How does a small helical protein grip a surface that mixes nonpolar side chains with charges of both signs? The UPF0125 protein FPL11_09095, from Gammaproteobacteria, poses this problem across its strands, its loops and an arginine-rich helix. All structures and binding effects here are computed rather than measured, and may be mistaken.

Target: MAADHRHGPDDWIDVEVAYARPDRQWLIALRVQAGTTARAAVEQSGLLDDIPELDIDAAGVGIFAEPVSAETPLAPGDRVEVYRPLQIDPKAQRRHRARAQRQAQKR

Starting 92-residue minibinder: SFFDDFEIETDEDLEEAFQLFPREAVSAAIYAFEYKQLVEAGDEAGAEELVRRILRDYAGNPALFRFFVRIHIFKGVGDEDALEEFLAFENQ

A model of the two together, with the target as the first chain:
């Protein structure tokens, strides 16, 4: 019977929450209520328990590599990706110069 | 595109990729992880379908797709020549 097309807050959808560092990846499948935001999904996933220093407002989030507001309601099948905040790391700058030198030598 | 000249050969290159291109690197790393799971399960049809999905999601941006391939290969998931040949065919 298809008489009611409304999807109330009791409807559940399958989504994923993802984060990645060079050495490790998190991909967490969870069921959330329809209307759940990207922020709420990240909080419900337990990702922040594993990475307590991660701040979604500073990092930003996206859905399939497209930045969105953390307050964006999710659709079924969405993957929320938590980004890494852009920062200038002096060690990374030193490694970047060394890498550029090595790459020039390969030519 | 700014990806065209970015190569990933060391852990430091990968670290820098995540700092310079965090959205793209996160997305690519997760797709590489999924592909590895499918290959390890022997699911060749699923792995091929995932590649087609990635091409759809990255449509019109072959540099972004090459960035994924570089991360995928660096993480040691699959045959570089076969995957790159398949995906170059899909791009023309």

Each step alters the parent, the best design so far, which stays in place unless a variant improves on it.

## Step 1: p.Ser27Phe and p.Phe33Arg

In binder helix 2, Ser27 rests against target Ala65, and Phe33 grazes target Gln25. The paired change is predicted to hurt binding. No reliable pose emerges; crowding at position 27 is plausible, but either change could be responsible.

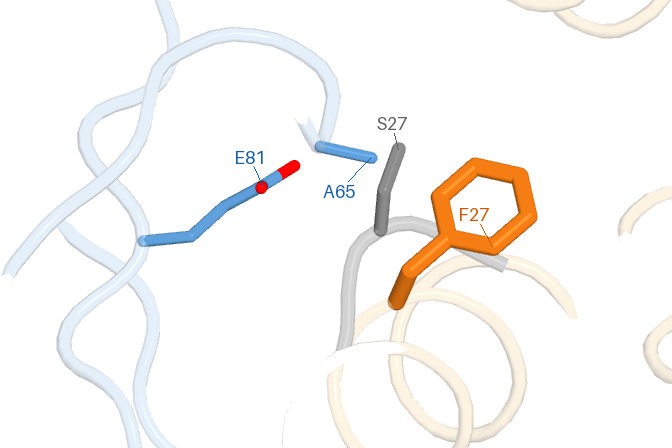
Binder p.Ser27Phe near target Ala65 and Glu81, with the old side chain gray, the new one orange and target residues blue. Only one of the repeated predictions is pictured each time, with dashes for its possible hydrogen bonds; a bond that most other predictions lack is treated as absent in the text.

## Step 2: p.Asp13Thr and p.Phe18Leu

In binder helix 1, Asp13 has no lasting contact, while Phe18 covers target Ala20, Arg21 and Pro22. Per the model, these changes probably impair recognition of the target. The variant's placement is uncertain. Leucine remains hydrophobic but may cover this patch less well than a flat ring.

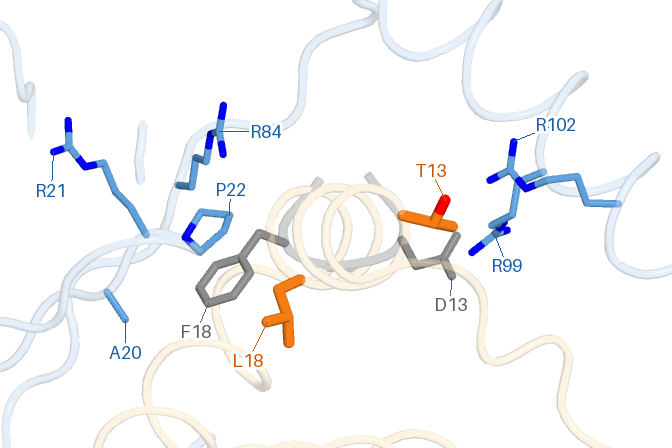
Binder p.Phe18Leu and p.Asp13Thr, laid onto the parent's pose, with target Ala20, Arg21, Pro22 and Arg99.

## Step 3: p.Phe18Trp and p.Glu34Trp

Binder Phe18 sits on the same patch, and Glu34, in helix 2, touches target Leu27 and forms a salt bridge with target Arg79. The variant is predicted to bind less tightly than the parent. It finds no dependable pose, perhaps because tryptophan adds bulk at both sites and cannot keep the salt bridge.

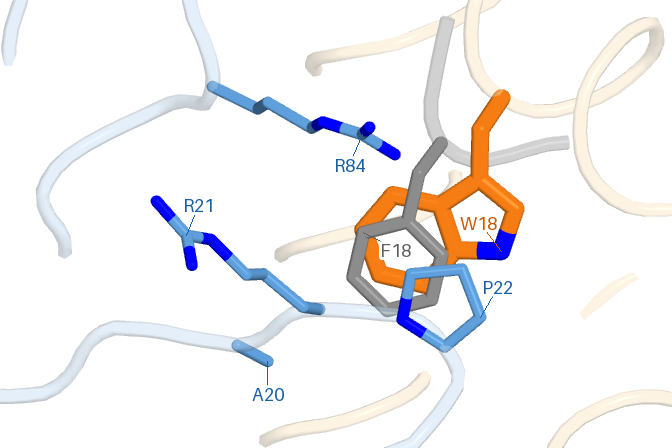
Binder p.Phe18Trp with target Ala20, Arg21, Pro22 and Arg84.

## Step 4: p.Pro22Phe and p.Ser27Phe

The binder's own Pro22, in helix 2, skims target Tyr83 and Arg84; its Ser27 meets target Ala65. The double change is predicted to hurt binding severely, and no convincing complex results. Both variants carrying Phe27 lose ground, hinting at limited room, though neither isolates that change.

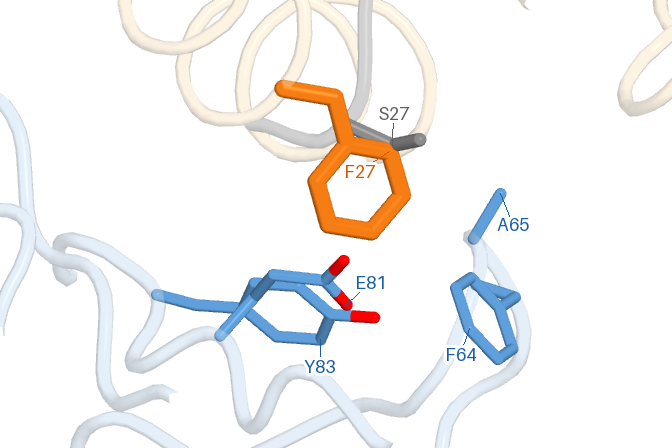
Binder p.Ser27Phe with target Phe64, Ala65, Glu81 and Tyr83.

## Step 5: p.Asp57Arg and p.Phe89Glu

Binder Asp57, in helix 3, brushes target Phe64, while Phe89, in helix 5, has no stable partner on the target. Per the model, the changes probably enhance recognition, and both enter the parent. Arg57 still only brushes Phe64 and Glu89 stays disengaged, so the contacts do not explain the gain.

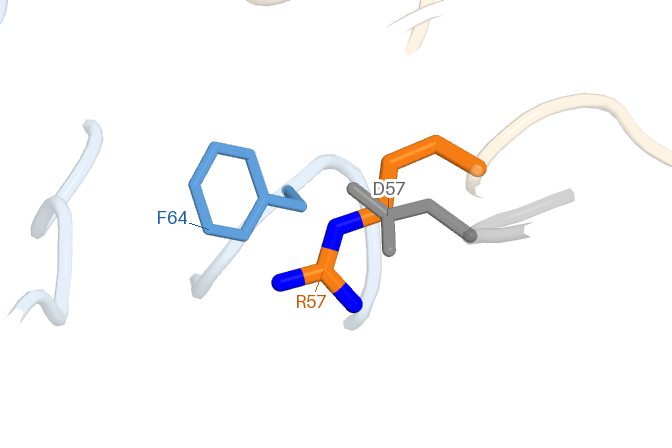
Binder p.Asp57Arg beside target Phe64.

## Step 6: p.Leu20Ser and p.Arg23Ile

Binder Leu20, in helix 1, leans on target His96; Arg23, in helix 2, lies against target Pro67 and Tyr83. The variant is expected to bind about as tightly as the parent and is not kept. Ser20 nearly loses His96, while Ile23 retains arginine's partners and, along with binder Ser27, gains target Ala65. These effects may cancel.

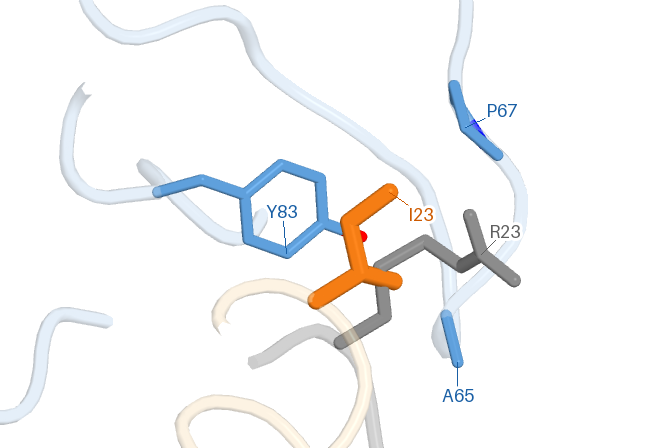
Binder p.Arg23Ile with target Ala65, Pro67 and Tyr83.

## Step 7: p.Pro22Ile and p.Arg57Lys

In this parent, binder Pro22 contacts target Leu86, and binder Arg57 lightly touches target Phe64. Together the changes greatly hurt predicted binding, leaving the pose unresolved. Since lysine preserves the charge, suspicion falls on losing proline, whose ring may fix the backbone early in helix 2.

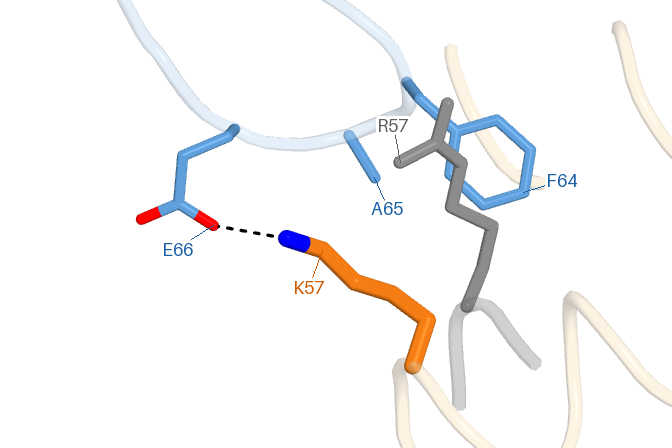
Binder p.Arg57Lys with target Phe64, Ala65 and Glu66.

## Step 8: p.Val26Tyr and p.Lys75Trp

Binder Val26, in helix 2, nestles against target Ala20 and Tyr83; Lys75, in helix 4, hydrogen-bonds to the backbone of target Pro22. Per the model, the pair probably impairs recognition severely. With no trustworthy pose, we can only infer that the large rings fit poorly.

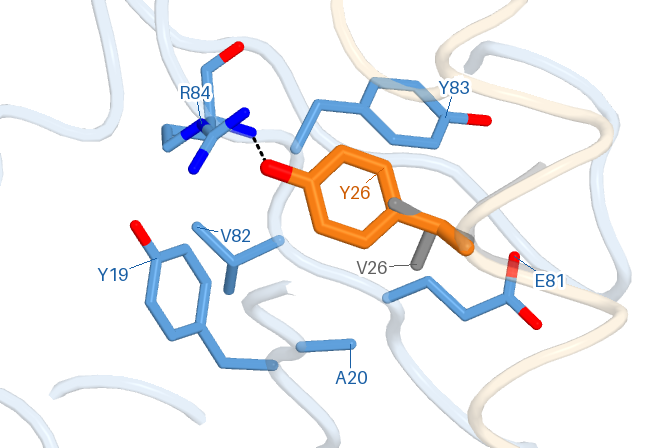
Binder p.Val26Tyr with target Ala20, Glu81 and Tyr83.

## Step 9: p.Phe18Pro and p.Arg57Asp

Binder Phe18 spans target Ala20, Arg21, Pro22 and Arg84, and binder Arg57 just reaches target Phe64. The variant is predicted to bind far less tightly than the parent and cannot be placed reliably. Proline removes the aromatic surface and probably distorts helix 1, while Asp57 undoes part of step 5.

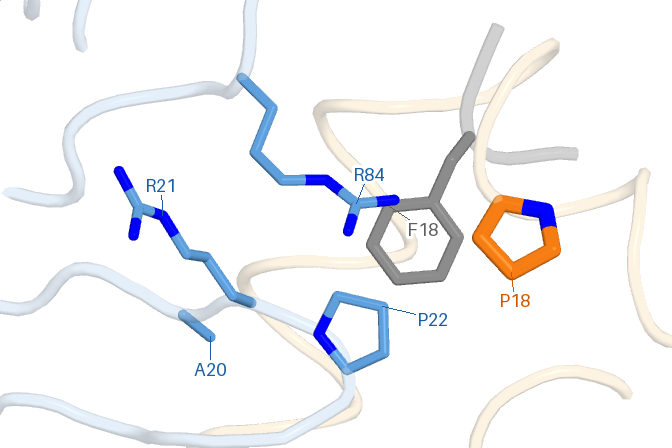
Binder p.Phe18Pro with target Ala20, Arg21, Pro22 and Arg84.

## Step 10: p.Leu20Pro and p.Gln37Tyr

Binder Leu20 rests on target His96, and Gln37, in helix 2, grazes target Leu27. The combined change sharply hurts modelled binding. No clear pose remains. Proline cannot donate a backbone hydrogen bond and may disrupt helix 1, though tyrosine could also contribute.

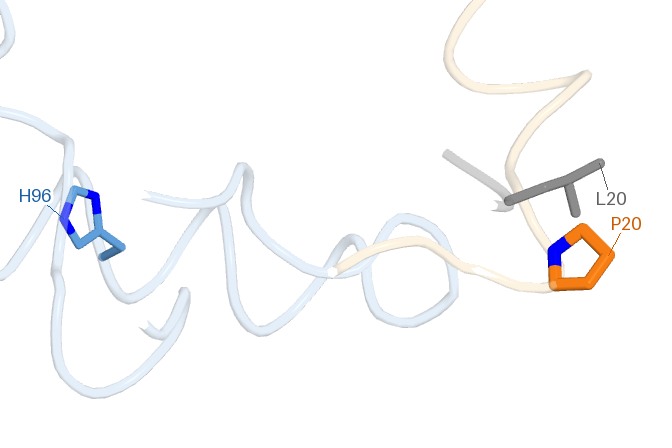
Binder p.Leu20Pro beside target His96.

## Step 11: p.Phe18Trp and p.Lys75Met

Binder Phe18 covers target Ala20 through Pro22 and Arg84, while binder Lys75 bonds to that proline's backbone. Per the model, these changes probably impair recognition. Trp18 keeps the same partners, but Met75 loses the hydrogen bond and only skims target Pro22 and Gln25. Binder Ser27 and Ile30 gain target Ala65 and Glu81, respectively. Tryptophan's bulk or the missing bond may outweigh those additions.

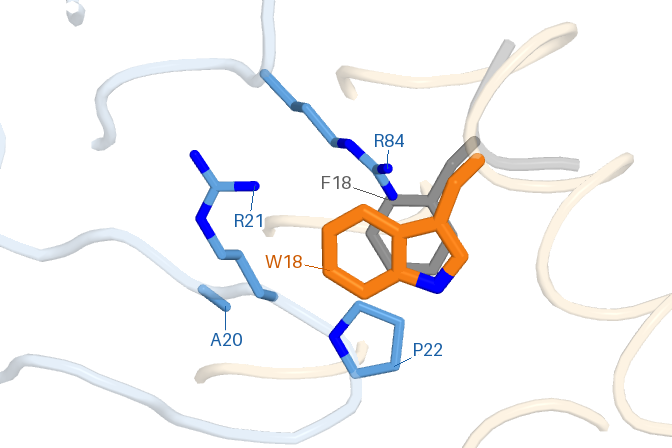
Binder p.Phe18Trp among target Ala20, Arg21, Pro22 and Arg84.

## Step 12: p.Leu14Ala and p.Phe33Leu

Binder Leu14, in helix 1, touches target Pro22, and binder Phe33 lies across target Gln25 and Leu27. The variant is expected to bind less tightly than the parent. Its pose is uncertain, but both side chains shrink and probably bury less nonpolar surface.

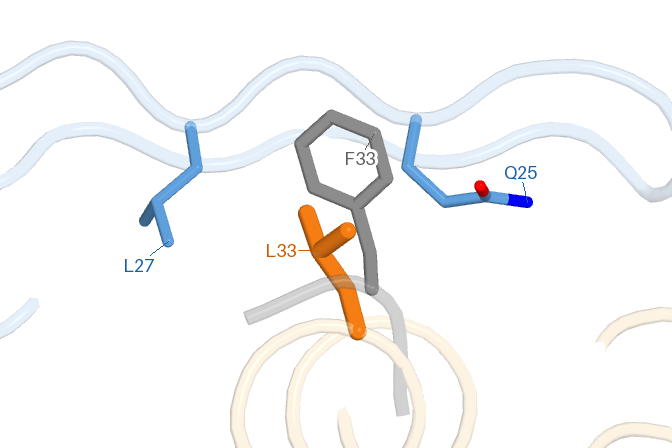
Binder p.Phe33Leu with target Gln25 and Leu27.

## Step 13: p.Val26Thr and p.Arg53Lys

Binder Val26 contacts target Ala20 and Tyr83, while Arg53, in helix 3, sits near the like charge of target Arg79. The changes help predicted binding, and both carry forward. Thr26 keeps Tyr83, Lys53 makes no persistent contact, and binder Phe2 and Ser27 gain target Ala100 and Ala65, respectively. Reduced repulsion may contribute, and threonine, unlike tyrosine, preserves valine's compact shape.

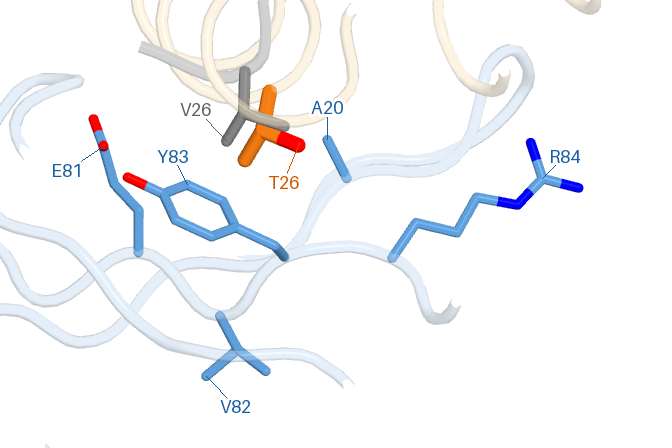
Binder p.Val26Thr with target Ala20, Glu81 and Tyr83.

## Step 14: p.Ala29Val and p.Glu90Leu

Binder Ala29, in helix 2, scarcely reaches target Ala20 and Gln25; Glu90, in helix 5, lacks a regular contact. Per the model, the pair probably enhances recognition, giving a new parent. Val29 settles against both target residues, while Leu90 remains uninvolved. Binder Glu16 gains packing against target Arg99, and binder Ser27 loses target Ala65. Valine plausibly fills a gap, although its effect is not isolated.

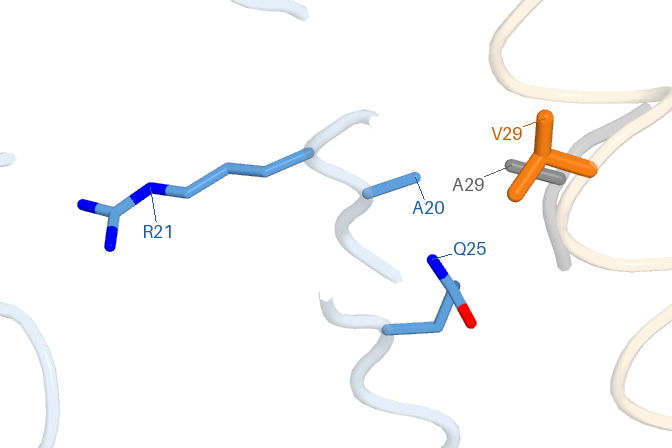
Binder p.Ala29Val with target Ala20, Arg21 and Gln25.

## Step 15: p.Phe18Val and p.Lys75Leu

Binder Phe18 still covers target Ala20 through Pro22, and binder Lys75 still bonds to that proline's backbone. The variant is computed to bind far less tightly than the parent, with no credible pose. Valine probably cannot replace the ring's broad surface, and leucine's side chain cannot make the bond.

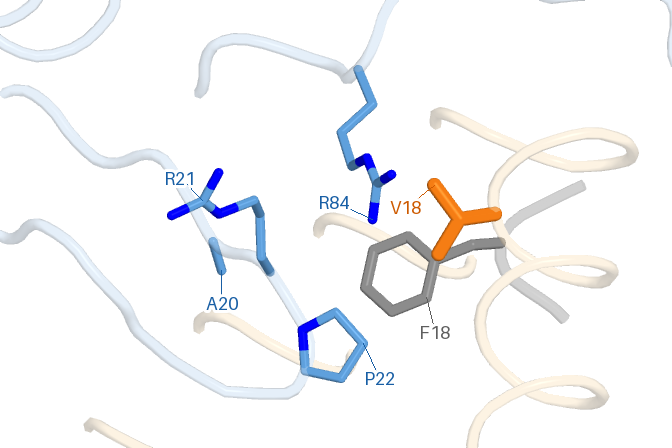
Binder p.Phe18Val with target Ala20, Arg21, Pro22 and Arg84.

## Step 16: p.Gln19Glu and p.Lys75Met

Binder Gln19, in helix 1, lies against target His96, and binder Lys75 bonds to the backbone of target Pro22. The changes are predicted to help binding, and both are kept. Glu19 forms a salt bridge with target Arg95, while Met75 merely brushes target Gln25. Binder Phe2 gains target His96, and binder Phe6 and Glu7 engage target Arg99, the latter through a backbone hydrogen bond. The new charge pair is a likely contributor. Because Met75 is tolerated here, Trp18 becomes the stronger suspect in step 11.

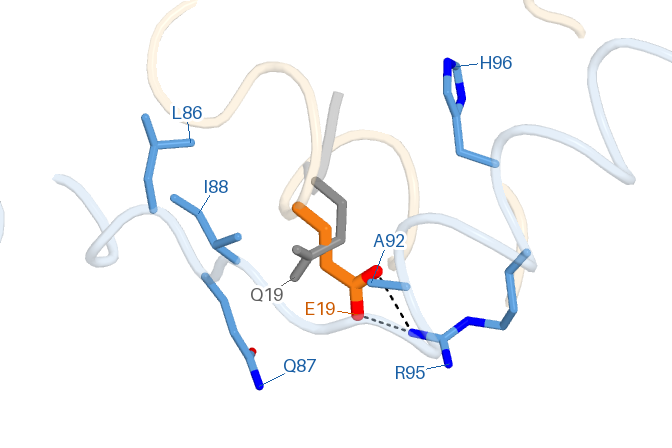
Binder p.Gln19Glu with target Ala92, Arg95 and His96.

## What this target wants

The best design combines steps 5, 13, 14 and 16 and is predicted, with a confident interface, to bind far better than the start.

Its sequence: SFFDDFEIETDEDLEEAFELFPREATSAVIYAFEYKQLVEAGDEAGAEELVRKILRRYAGNPALFRFFVRIHIFMGVGDEDALEEFLAELNQ

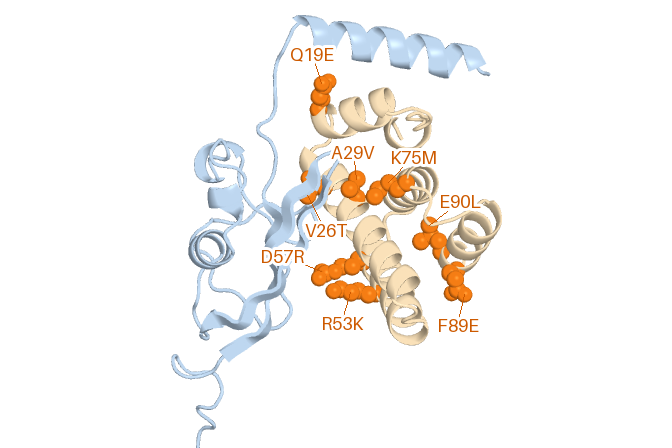
The whole final complex, with the target pale blue, the binder pale orange and side chains that differ from the start as orange spheres.

In binder helix 1, the predictions favor phenylalanine at 18 and leucine at 14 against target Pro22. Every variant replacing Phe18 fares worse, although each carries another change. They also favor acids facing the target's positive charges: binder Glu15 with target Arg84, binder Glu19 with target Arg95, and binder Asp13 and Glu16 with target Arg99.

In binder helix 2, they favor proline at 22, compact residues at 26 and 27, and nonpolar Val29, Ile30 and Phe33 across the target's strands, with Glu34 pairing with target Arg79. The hydrogen bond from binder Lys75 appears dispensable.

The predictions argue against proline at binder positions 18 and 20, large rings at 26 and 27, and shrinking Leu14 and Phe33 together. Positive charge near target Arg79 remains an open question, since binder Lys53 lies close to it in the best design.